# Designing a nanobody against the ribonuclease P protein component

The target is the protein component of ribonuclease P from Alteromonadales, part of the enzyme that trims the 5′ end of precursor tRNA. The binding site spans a face of β-strands together with neighbouring helices and loops, and it mixes hydrophobic side chains with basic ones.

Target sequence: MGENSFSRELRLLTPTHFEFVFKNATPAVSPNLTLLARHNDSPNPRLGITVAKKRVKKAHDRNRIKRIVRESFRNHQQSLPNIDIVVVGKSGLDKLSNQELFLVLSKLWKKLAKRCEKSQ

Starting nanobody: QVQLQESGGGLVQAGGSLRLSCAASGRTGDFDIMGWYRQAPGKERELVATILQNGRAWYADSVRGRFTIARDNAKNTVYLQMNSLNPEDTAVYYCNALVIDFETMQPLDYWGQGTQVTVSS

This is the structural model for those sequences.
């Protein structure tokens, strides 16, 4: 696997994973996406994604959004500190194009990395 | 049933201040994220400010330094202090609250009905 691959040990999957982040998160915010992050004790950044079926009703849109978030995370992995990140999808997210999603996420990863460095 | 009720809107002169409140009922636990959106006539709804359970906040550039968001977790209430208001702040302001449902791992969000803020020149 390459350095930008996304493997199972880089994923946040359980309530305990999400609760850890939410208890003391650093936010990076946009109108349709909020990223919440907290320093971890892992040698890698890790990613969890939540997108409500109530807000993004079509499965193919939810899958498209999750795929783009994972791809964007993978591409920025080397520039992120060792933080656990939860991506929270908000209303209107399904209206963003693939290119718009990549642009928003690129800005959010960079903002998050800067803010997490200051809060160390 | 979770319900959000905004209050504190109204008419104010430019340069004035207002304090919005939003009380949540129908839930005993804390919300993970609370915040305020606004929508002016003919414009899209925009995010104004958010605040996390731990008190960390984010502000849109158009309001940074003029608006302050705060929350009282014991009352499940979020506030927006709006100072140095100008006519461009005229909008319906909506309260929003979000919690992760850990049975489904999905965000559940709730919206208030909105409160009008009108800033006269």
């Amino acid at each position: 696997m390459g350095e930008n691959s996304f493997s199972r040990e880089l994923r946040l999957l359980t309530p305990t994973h999400f609760e850890f982040v939410f208890k003391n998160a650093t936010p990076a915010v946009s109108p349709n996406l909020t990223l919440l992050a907290r320093h971890n004790d892992s040698p890698n950044p890790r990613l969890g994604i939540t997108v409500a079926k109530k807000r993004v009703k079509k499965a193919h849109d939810r899958n498209r959004i999750k795929r783009i978030v994972r791809e964007s995370f993978r591409n920025h992995q080397q520039s992120l500190p060792n933080i656990d990140i939860v991506v929270v999808g908000k209303s209107g997210l399904d209206k963003l194009s693939n290119q718009e999603l990549f642009l928003v996420l690129s800005k959010l990863w960079k903002k998050l990395a800067k803010r997490c460095e200051k809060s160390q | 049933q979770v319900q959000l009720q905004e209050s504190g809107g109204g008419l104010v002169q430019a340069g004035g201040s207002l304090r919005l409140s939003c009380a949540a009922s129908g839930r005993t636990g804390d919300f993970d994220i609370m915040g305020w959106y606004r929508q002016a006539p003919g414009k899209e709804r925009e995010l104004v400010a958010t605040i996390l359970q731990n008190g960390r906040a984010w502000y849109a550039d158009s309001v940074r330094g003029r608006f302050t968001i705060a929350r009282d977790n014991a009352k499940n209430t979020v506030y927006l202090q709006m100072n140095s208001l100008n006519p461009e702040d005229t909008a319906v302001y909506y309260c929003n609250a979000l919690v992760i449902d850990f049975e489904t791992m999905q965000p559940l969000d709730y919206w208030g009905q909105g409160t009008q803020v009108t800033v006269s020149s």

No binding is measured here: every structure and outcome is a computed prediction. Residues are numbered sequentially along each chain, with no antibody numbering scheme. Each mutant is compared with the template, the best design so far, which at first is the starting nanobody. Substitutions are always in the nanobody.

Mutant 1. In CDR2, Asn54 to Leu is paired with Arg56 to Met. Both original residues hydrogen-bond to the backbone of target Ala25, and Arg56 also bonds to target Asn24 and Thr26 and rests against Ala25 and Pro27. The mutant ranks far lower, and no reliable binding pose emerges. Neither new side chain can donate a hydrogen bond, which probably leaves this polar stretch of the target without partners.

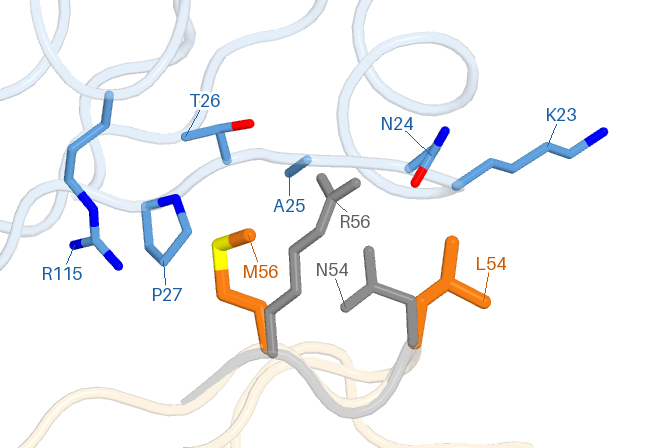
Asn54 to Leu and Arg56 to Met, overlaid on the template's pose near target Asn24 to Pro27, with old side chains gray, new ones orange and target residues blue. Dashes in these pictures mark polar contacts in a single prediction; a bond that most other predictions lack is treated as absent in the text.

Mutant 2. CDR3 takes Leu98 to Pro and Pro107 to Leu. Leu98 packs against target Val88, while Pro107 lies on target Thr50, Val51 and Ala52. The pair is predicted to weaken binding greatly, leaving the pose undefined. Proline restricts the backbone, so removing one and adding another may reshape the loop.

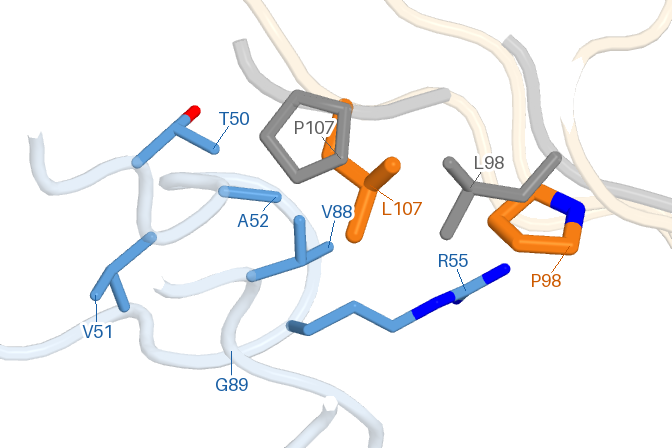
Leu98 to Pro and Pro107 to Leu, overlaid on the template's pose near target Thr50, Val51, Ala52 and Val88.

Mutant 3. The single substitution Asp32 to Phe alters a CDR1 residue that touches target Phe22. This mutant is expected to be a much weaker binder, with no trustworthy pose. Pairing aromatic rings can be favourable, but this position may lack the room.

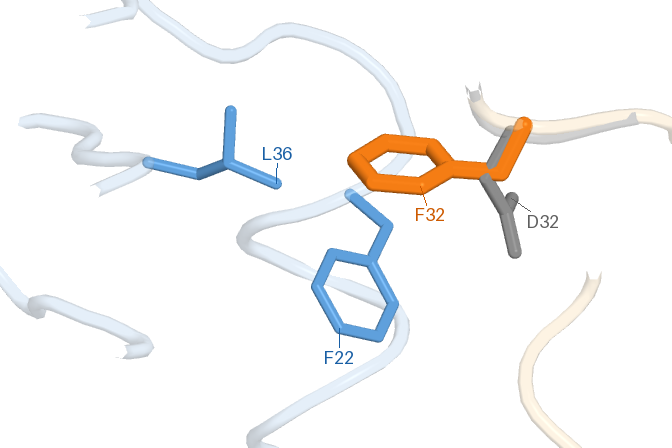
Asp32 to Phe, with target Phe22 and Leu36.

Mutant 4. Asn54 to Ala accompanies Asp109 to Ser. Asn54 bonds to the backbone of target Ala25, and Asp109 in CDR3 holds target Arg55 through a salt bridge and a backbone hydrogen bond. The result ranks far lower and cannot be placed reliably on the target. Losing the charge pair is a plausible cause, though Ala54 also gives up a hydrogen bond.

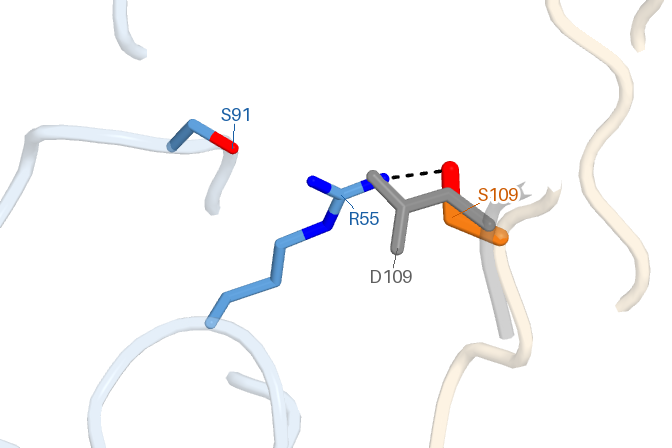
Asp109 to Ser, with target Arg55 and Ser91.

Mutant 5. Asn54 to Ser and Leu98 to Ile change the residues that meet target Ala25 and Val88, respectively. Together they are predicted to diminish binding. Neither new residue keeps a steady contact, and nanobody Arg56 stops packing against target Ala25. Serine is shorter and isoleucine branches closer to the backbone, so both may fall short of their partners.

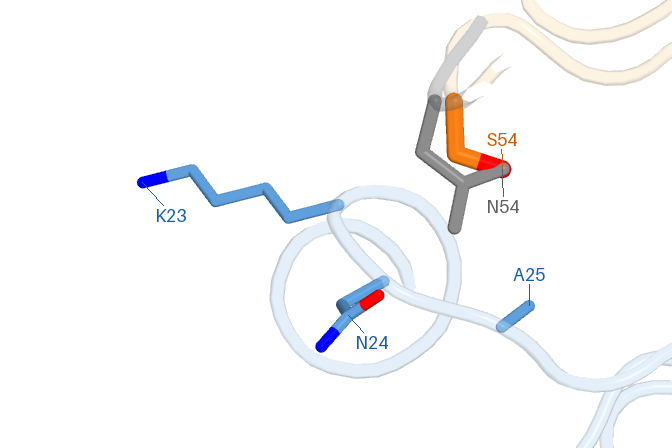
Asn54 to Ser, with target Lys23, Asn24 and Ala25.

Mutant 6. Glu103 to Ala trims a CDR3 side chain that has no lasting contact with the target. The mutant ranks higher and becomes the template. Ala103 makes no steady contact either, so the contacts do not explain the gain.

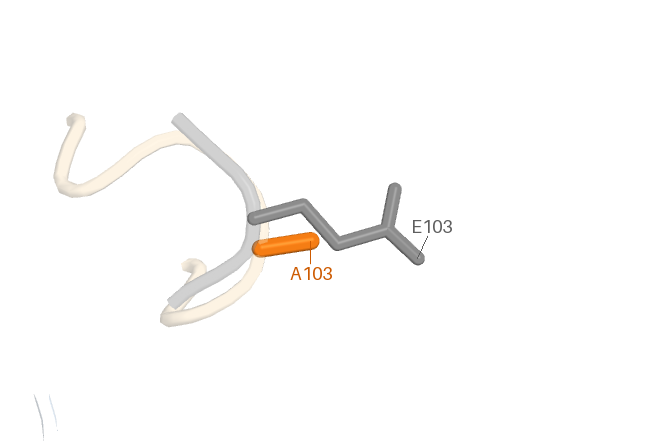
Glu103 to Ala, with no target residue close enough to draw.

Mutant 7. Ile100 to Leu and Met105 to Val both lie in CDR3. Ile100 touches target Phe22, while Met105 packs against target Thr14, Pro15 and Phe18 and bonds through its backbone to Thr50. The pair is predicted to strengthen binding, and both substitutions enter the template. Leu100 still meets Phe22, and Val105 keeps all of methionine's partners except Thr14. Nanobody Ile33 gains target Leu36 and framework Tyr37 bonds to the backbone of target Ser30, although Asn54 loses its bond to Ala25. A small resettling of the interface may account for the gain, but neither substitution can be credited alone.

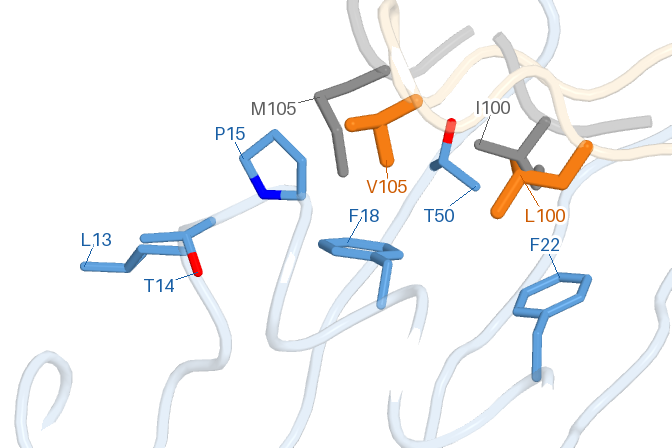
Ile100 to Leu and Met105 to Val, with target Pro15, Phe18, Phe22 and Thr50.

Mutant 8. Gly29 to Asp changes a CDR1 position with no steady target contact, and Leu108 to Val shortens a CDR3 residue lying against target Lys54. The outcome is expected to be a weaker binder. Neither new residue holds a contact, and nanobody Tyr37 leaves target Ser30 and Pro31, though Asn54 gains hydrogen bonds. Valine may cover the lysine's hydrocarbon stem less well, or the lost glycine flexibility may matter.

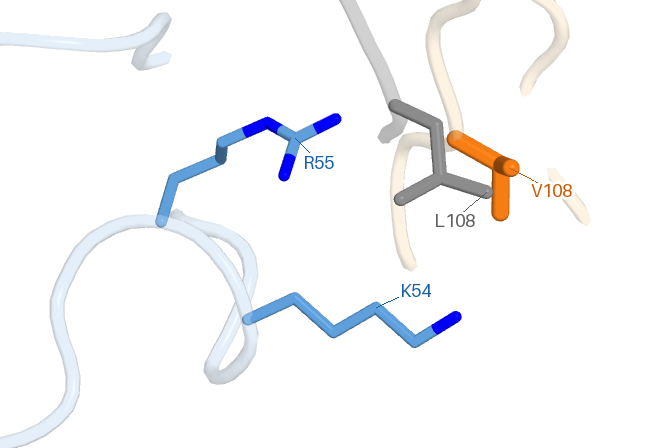
Leu108 to Val, with target Lys54 and Arg55.

Mutant 9. Leu100 to Thr is combined with Asp109 to Gln. Leu100 contacts target Phe22, while Asp109 pairs with target Arg55, packs against Lys90 and hydrogen-bonds to Ser91. The mutant ranks far lower, without a dependable pose. Glutamine cannot form the salt bridge, so, as in mutant 4, the missing charge is a suspect, though it is not tested alone.

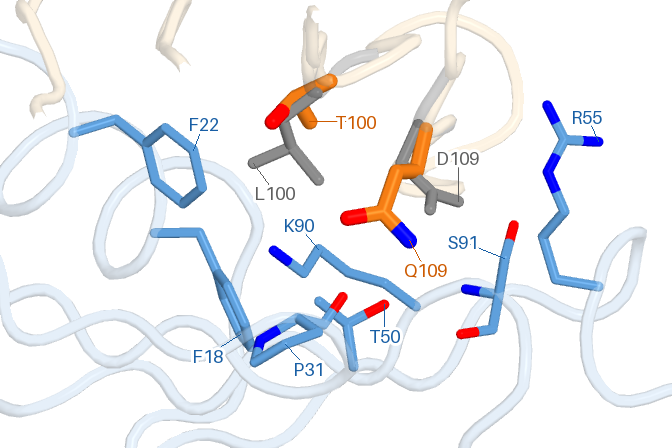
Leu100 to Thr and Asp109 to Gln, overlaid on the template's pose near target Phe22, Arg55, Lys90 and Ser91.

Mutant 10. Asn96 to Leu and Pro107 to Ile replace, respectively, a residue that grazes target Lys90 and one seated on target Thr50, Val51, Ala52 and Val88. They are predicted to diminish binding sharply. The nanobody shifts: Leu96 just reaches target Val29, Ile107 lies on target Thr34, Leu36 and Val88, and Tyr37 loses its bond to target Ser30. Taken with mutant 2, this suggests that proline's compact ring helps position CDR3.

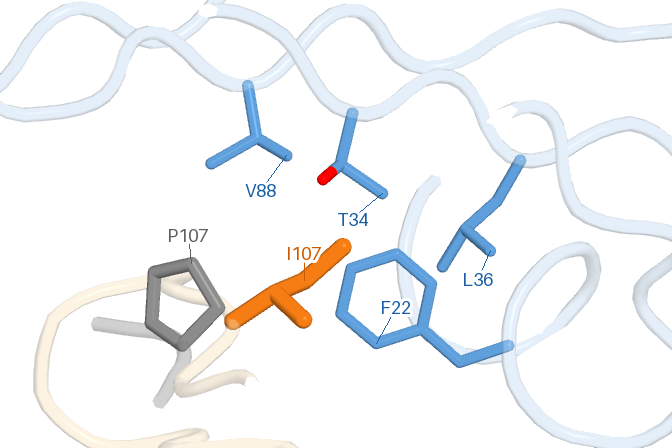
Pro107 to Ile, with the template overlaid on the new pose near target Phe22, Thr34, Leu36 and Val88.

Mutant 11. Leu52 to Phe enlarges a CDR2 residue that only brushes target Ala25 and Pro27. This design ranks far lower. Phe52 reaches target Pro27, Val29, Thr34 and Leu36, but the pose moves, separating nanobody Ile33 from Leu36 and Tyr37 from Ser30. The ring seems to win its contacts at the expense of the surrounding fit.

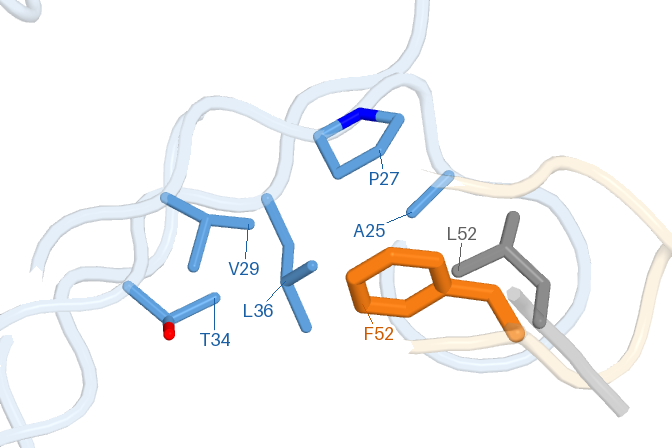
Leu52 to Phe, with target Pro27, Val29, Thr34 and Leu36.

Mutant 12. Asp32 to Asn and Leu100 to Gly alter residues that both pack against target Phe22. The combination is predicted to boost binding and becomes the template. Neither new residue keeps a steady contact, but nanobody Phe31 now meets Phe22. Tyr37 also bonds to target Lys90 and Leu108 reaches target Arg55, while Gln106 releases target Lys53. Removing the leucine side chain plausibly makes room for Phe31.

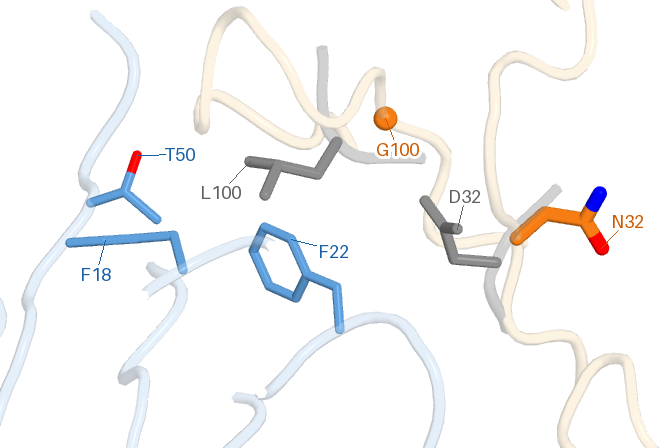
Asp32 to Asn and Leu100 to Gly, with target Phe18, Phe22 and Thr50.

Mutant 13. Leu52 to Phe and Leu108 to Val are now tried together. Leu52 rests on target Pro27, and Leu108 on target Lys54 and Arg55. A much weaker binder is expected. Val108 keeps both partners, but Phe52 lies against target Lys23, Asn24 and Ala25, and the Ile33–Leu36 and Tyr37–Ser30 contacts disappear again. The larger ring probably disturbs how the nanobody sits.

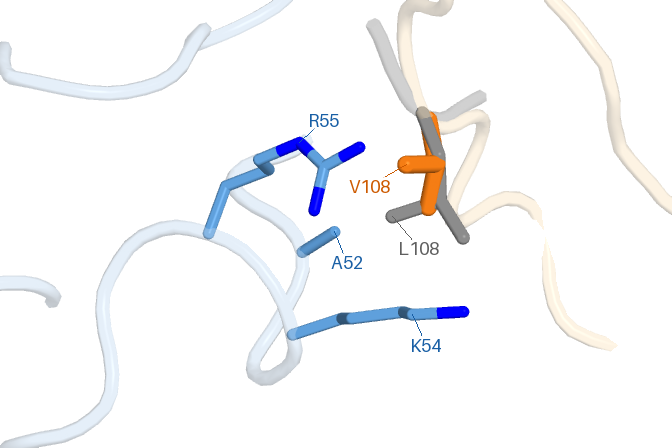
Leu108 to Val, with target Ala52, Lys54 and Arg55.

Mutant 14. Ala103 to Glu restores the starting residue at a position that now skims target Pro15. The mutant ranks about the same, and the template keeps alanine. Glu103 touches Pro15 just as lightly, so the advantage seen in mutant 6 seems to depend on the rest of the sequence.

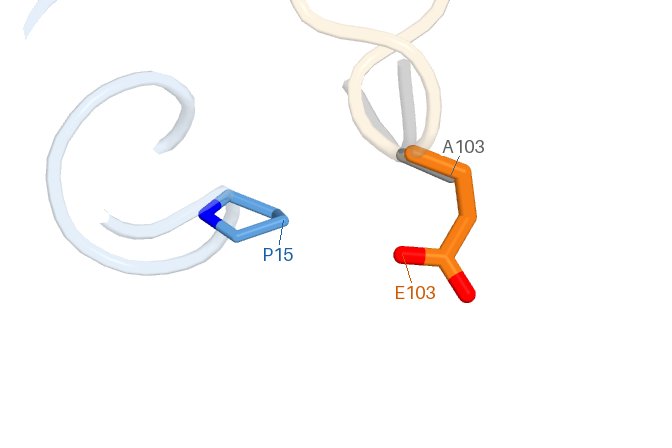
Ala103 to Glu, with target Pro15.

Mutant 15. Leu52 to Phe is made alone on the current template, where the leucine packs against target Pro27. It is predicted to weaken binding. Phe52 again meets target Lys23, Asn24 and Ala25, with the same losses at nanobody Ile33 and Tyr37. The ring evidently carries a cost by itself, and the steeper fall of mutant 13 suggests that Val108 adds to it.

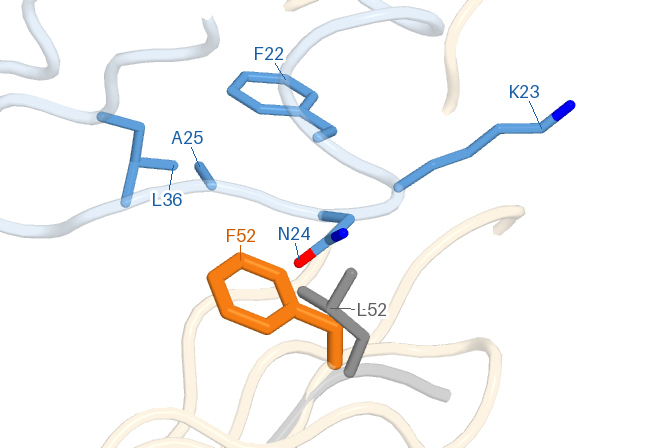
Leu52 to Phe, with the template overlaid on the new pose near target Lys23, Asn24 and Ala25.

Mutant 16. Gly100 to Leu returns a side chain to a position with no steady target contact. The mutant ranks lower. Nanobody Leu100 and Asn32 both touch target Phe22, but Phe31 loses it, and Leu108 loses target Arg55. Because Asn32 is retained, this comparison isolates a benefit of glycine and supports the idea that it leaves space for Phe31.

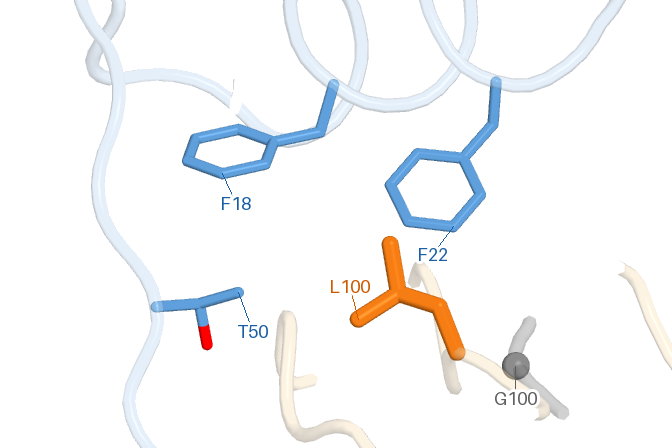
Gly100 to Leu, with target Phe18, Phe22 and Thr50.

Mutant 17. Leu98 to Asn is joined by Leu108 to Ile. Leu98 packs against target Thr34, Val88 and Lys90, and Leu108 against target Lys54 and Arg55. The pair is predicted to diminish binding greatly. Ile108 keeps its partners, whereas Asn98 makes only glancing contact with target Val88, Gly89 and Lys90, and the Ile33–Leu36 and Tyr37–Ser30 contacts are lost. A polar amide on this largely nonpolar patch is the likelier cause, although Ile108 may contribute.

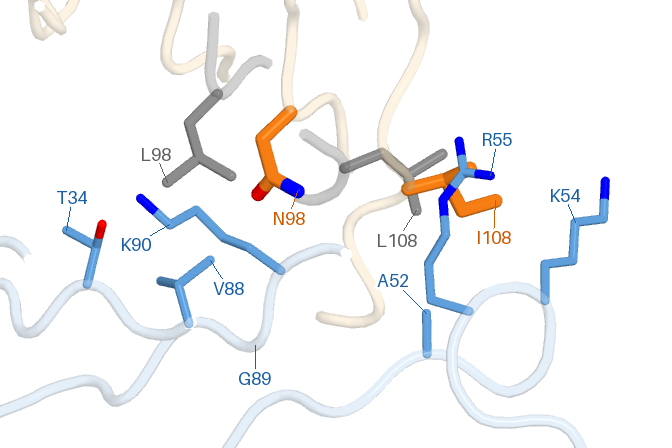
Leu98 to Asn and Leu108 to Ile, with target Thr34, Lys54, Arg55, Val88 and Lys90.

Mutant 18. Trp58 to Phe shrinks a CDR2 ring that lies on target Thr26, Pro27 and Arg115. Predicted binding is essentially unchanged, so tryptophan stays. Phe58 gives up Thr26 but keeps Pro27 and Arg115, suggesting that the smaller ring covers what matters.

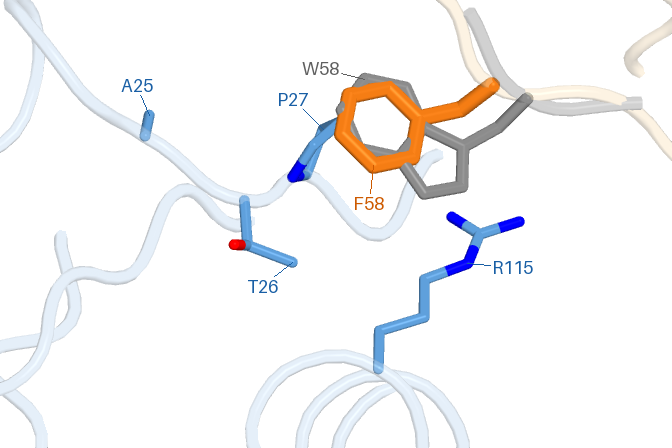
Trp58 to Phe, with target Thr26, Pro27 and Arg115.

The best design overall is mutant 12, which differs from the start by Asp32 to Asn, Ile100 to Gly, Glu103 to Ala and Met105 to Val. It ranks far higher than the starting nanobody, and its interface is modelled with confidence.

Final nanobody: QVQLQESGGGLVQAGGSLRLSCAASGRTGDFNIMGWYRQAPGKERELVATILQNGRAWYADSVRGRFTIARDNAKNTVYLQMNSLNPEDTAVYYCNALVGDFATVQPLDYWGQGTQVTVSS

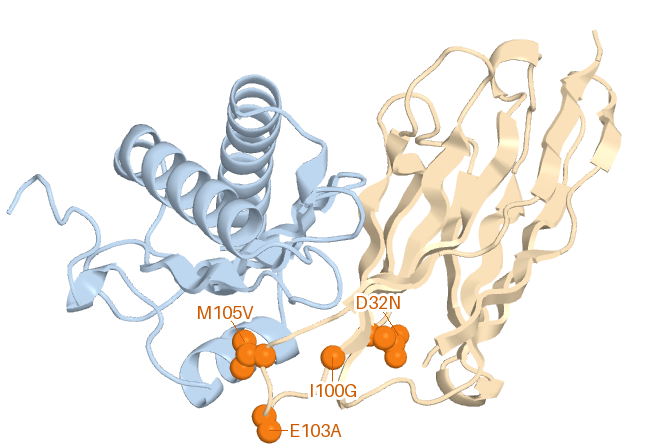
The final complex, with the target pale blue, the nanobody pale orange and the side chains that differ from the start as orange spheres.

For this target, the predictions favour a CDR3 that covers the hydrophobic surface and brings an acidic group to its basic edge. Nanobody Leu98 and Pro107 pack around target Val88, Val105 meets target Pro15 and Phe18, and Leu108 lies along target Lys54 and Arg55. Asp109 supplies the salt bridge to Arg55 and bonds to target Ser91. Every mutant replacing nanobody residue 98, 107, 108 or 109 ranks lower, although each carries a second substitution.

Target Phe22 appears best served by the rings of nanobody Phe31 and Phe102, with glycine at 100 leaving room. Along the target's strands, the predictions favour a medium aliphatic side chain at nanobody position 52 and an aromatic one at 58, and they keep Ile33 on target Leu36 and Tyr37 bonded to target Ser30. Nanobody position 103 looks tolerant in the final design. The changes to avoid are phenylalanine at 32 or 52 and, less certainly, a polar residue at 98, loss of the charge at 109, and making both 54 and 56 hydrophobic.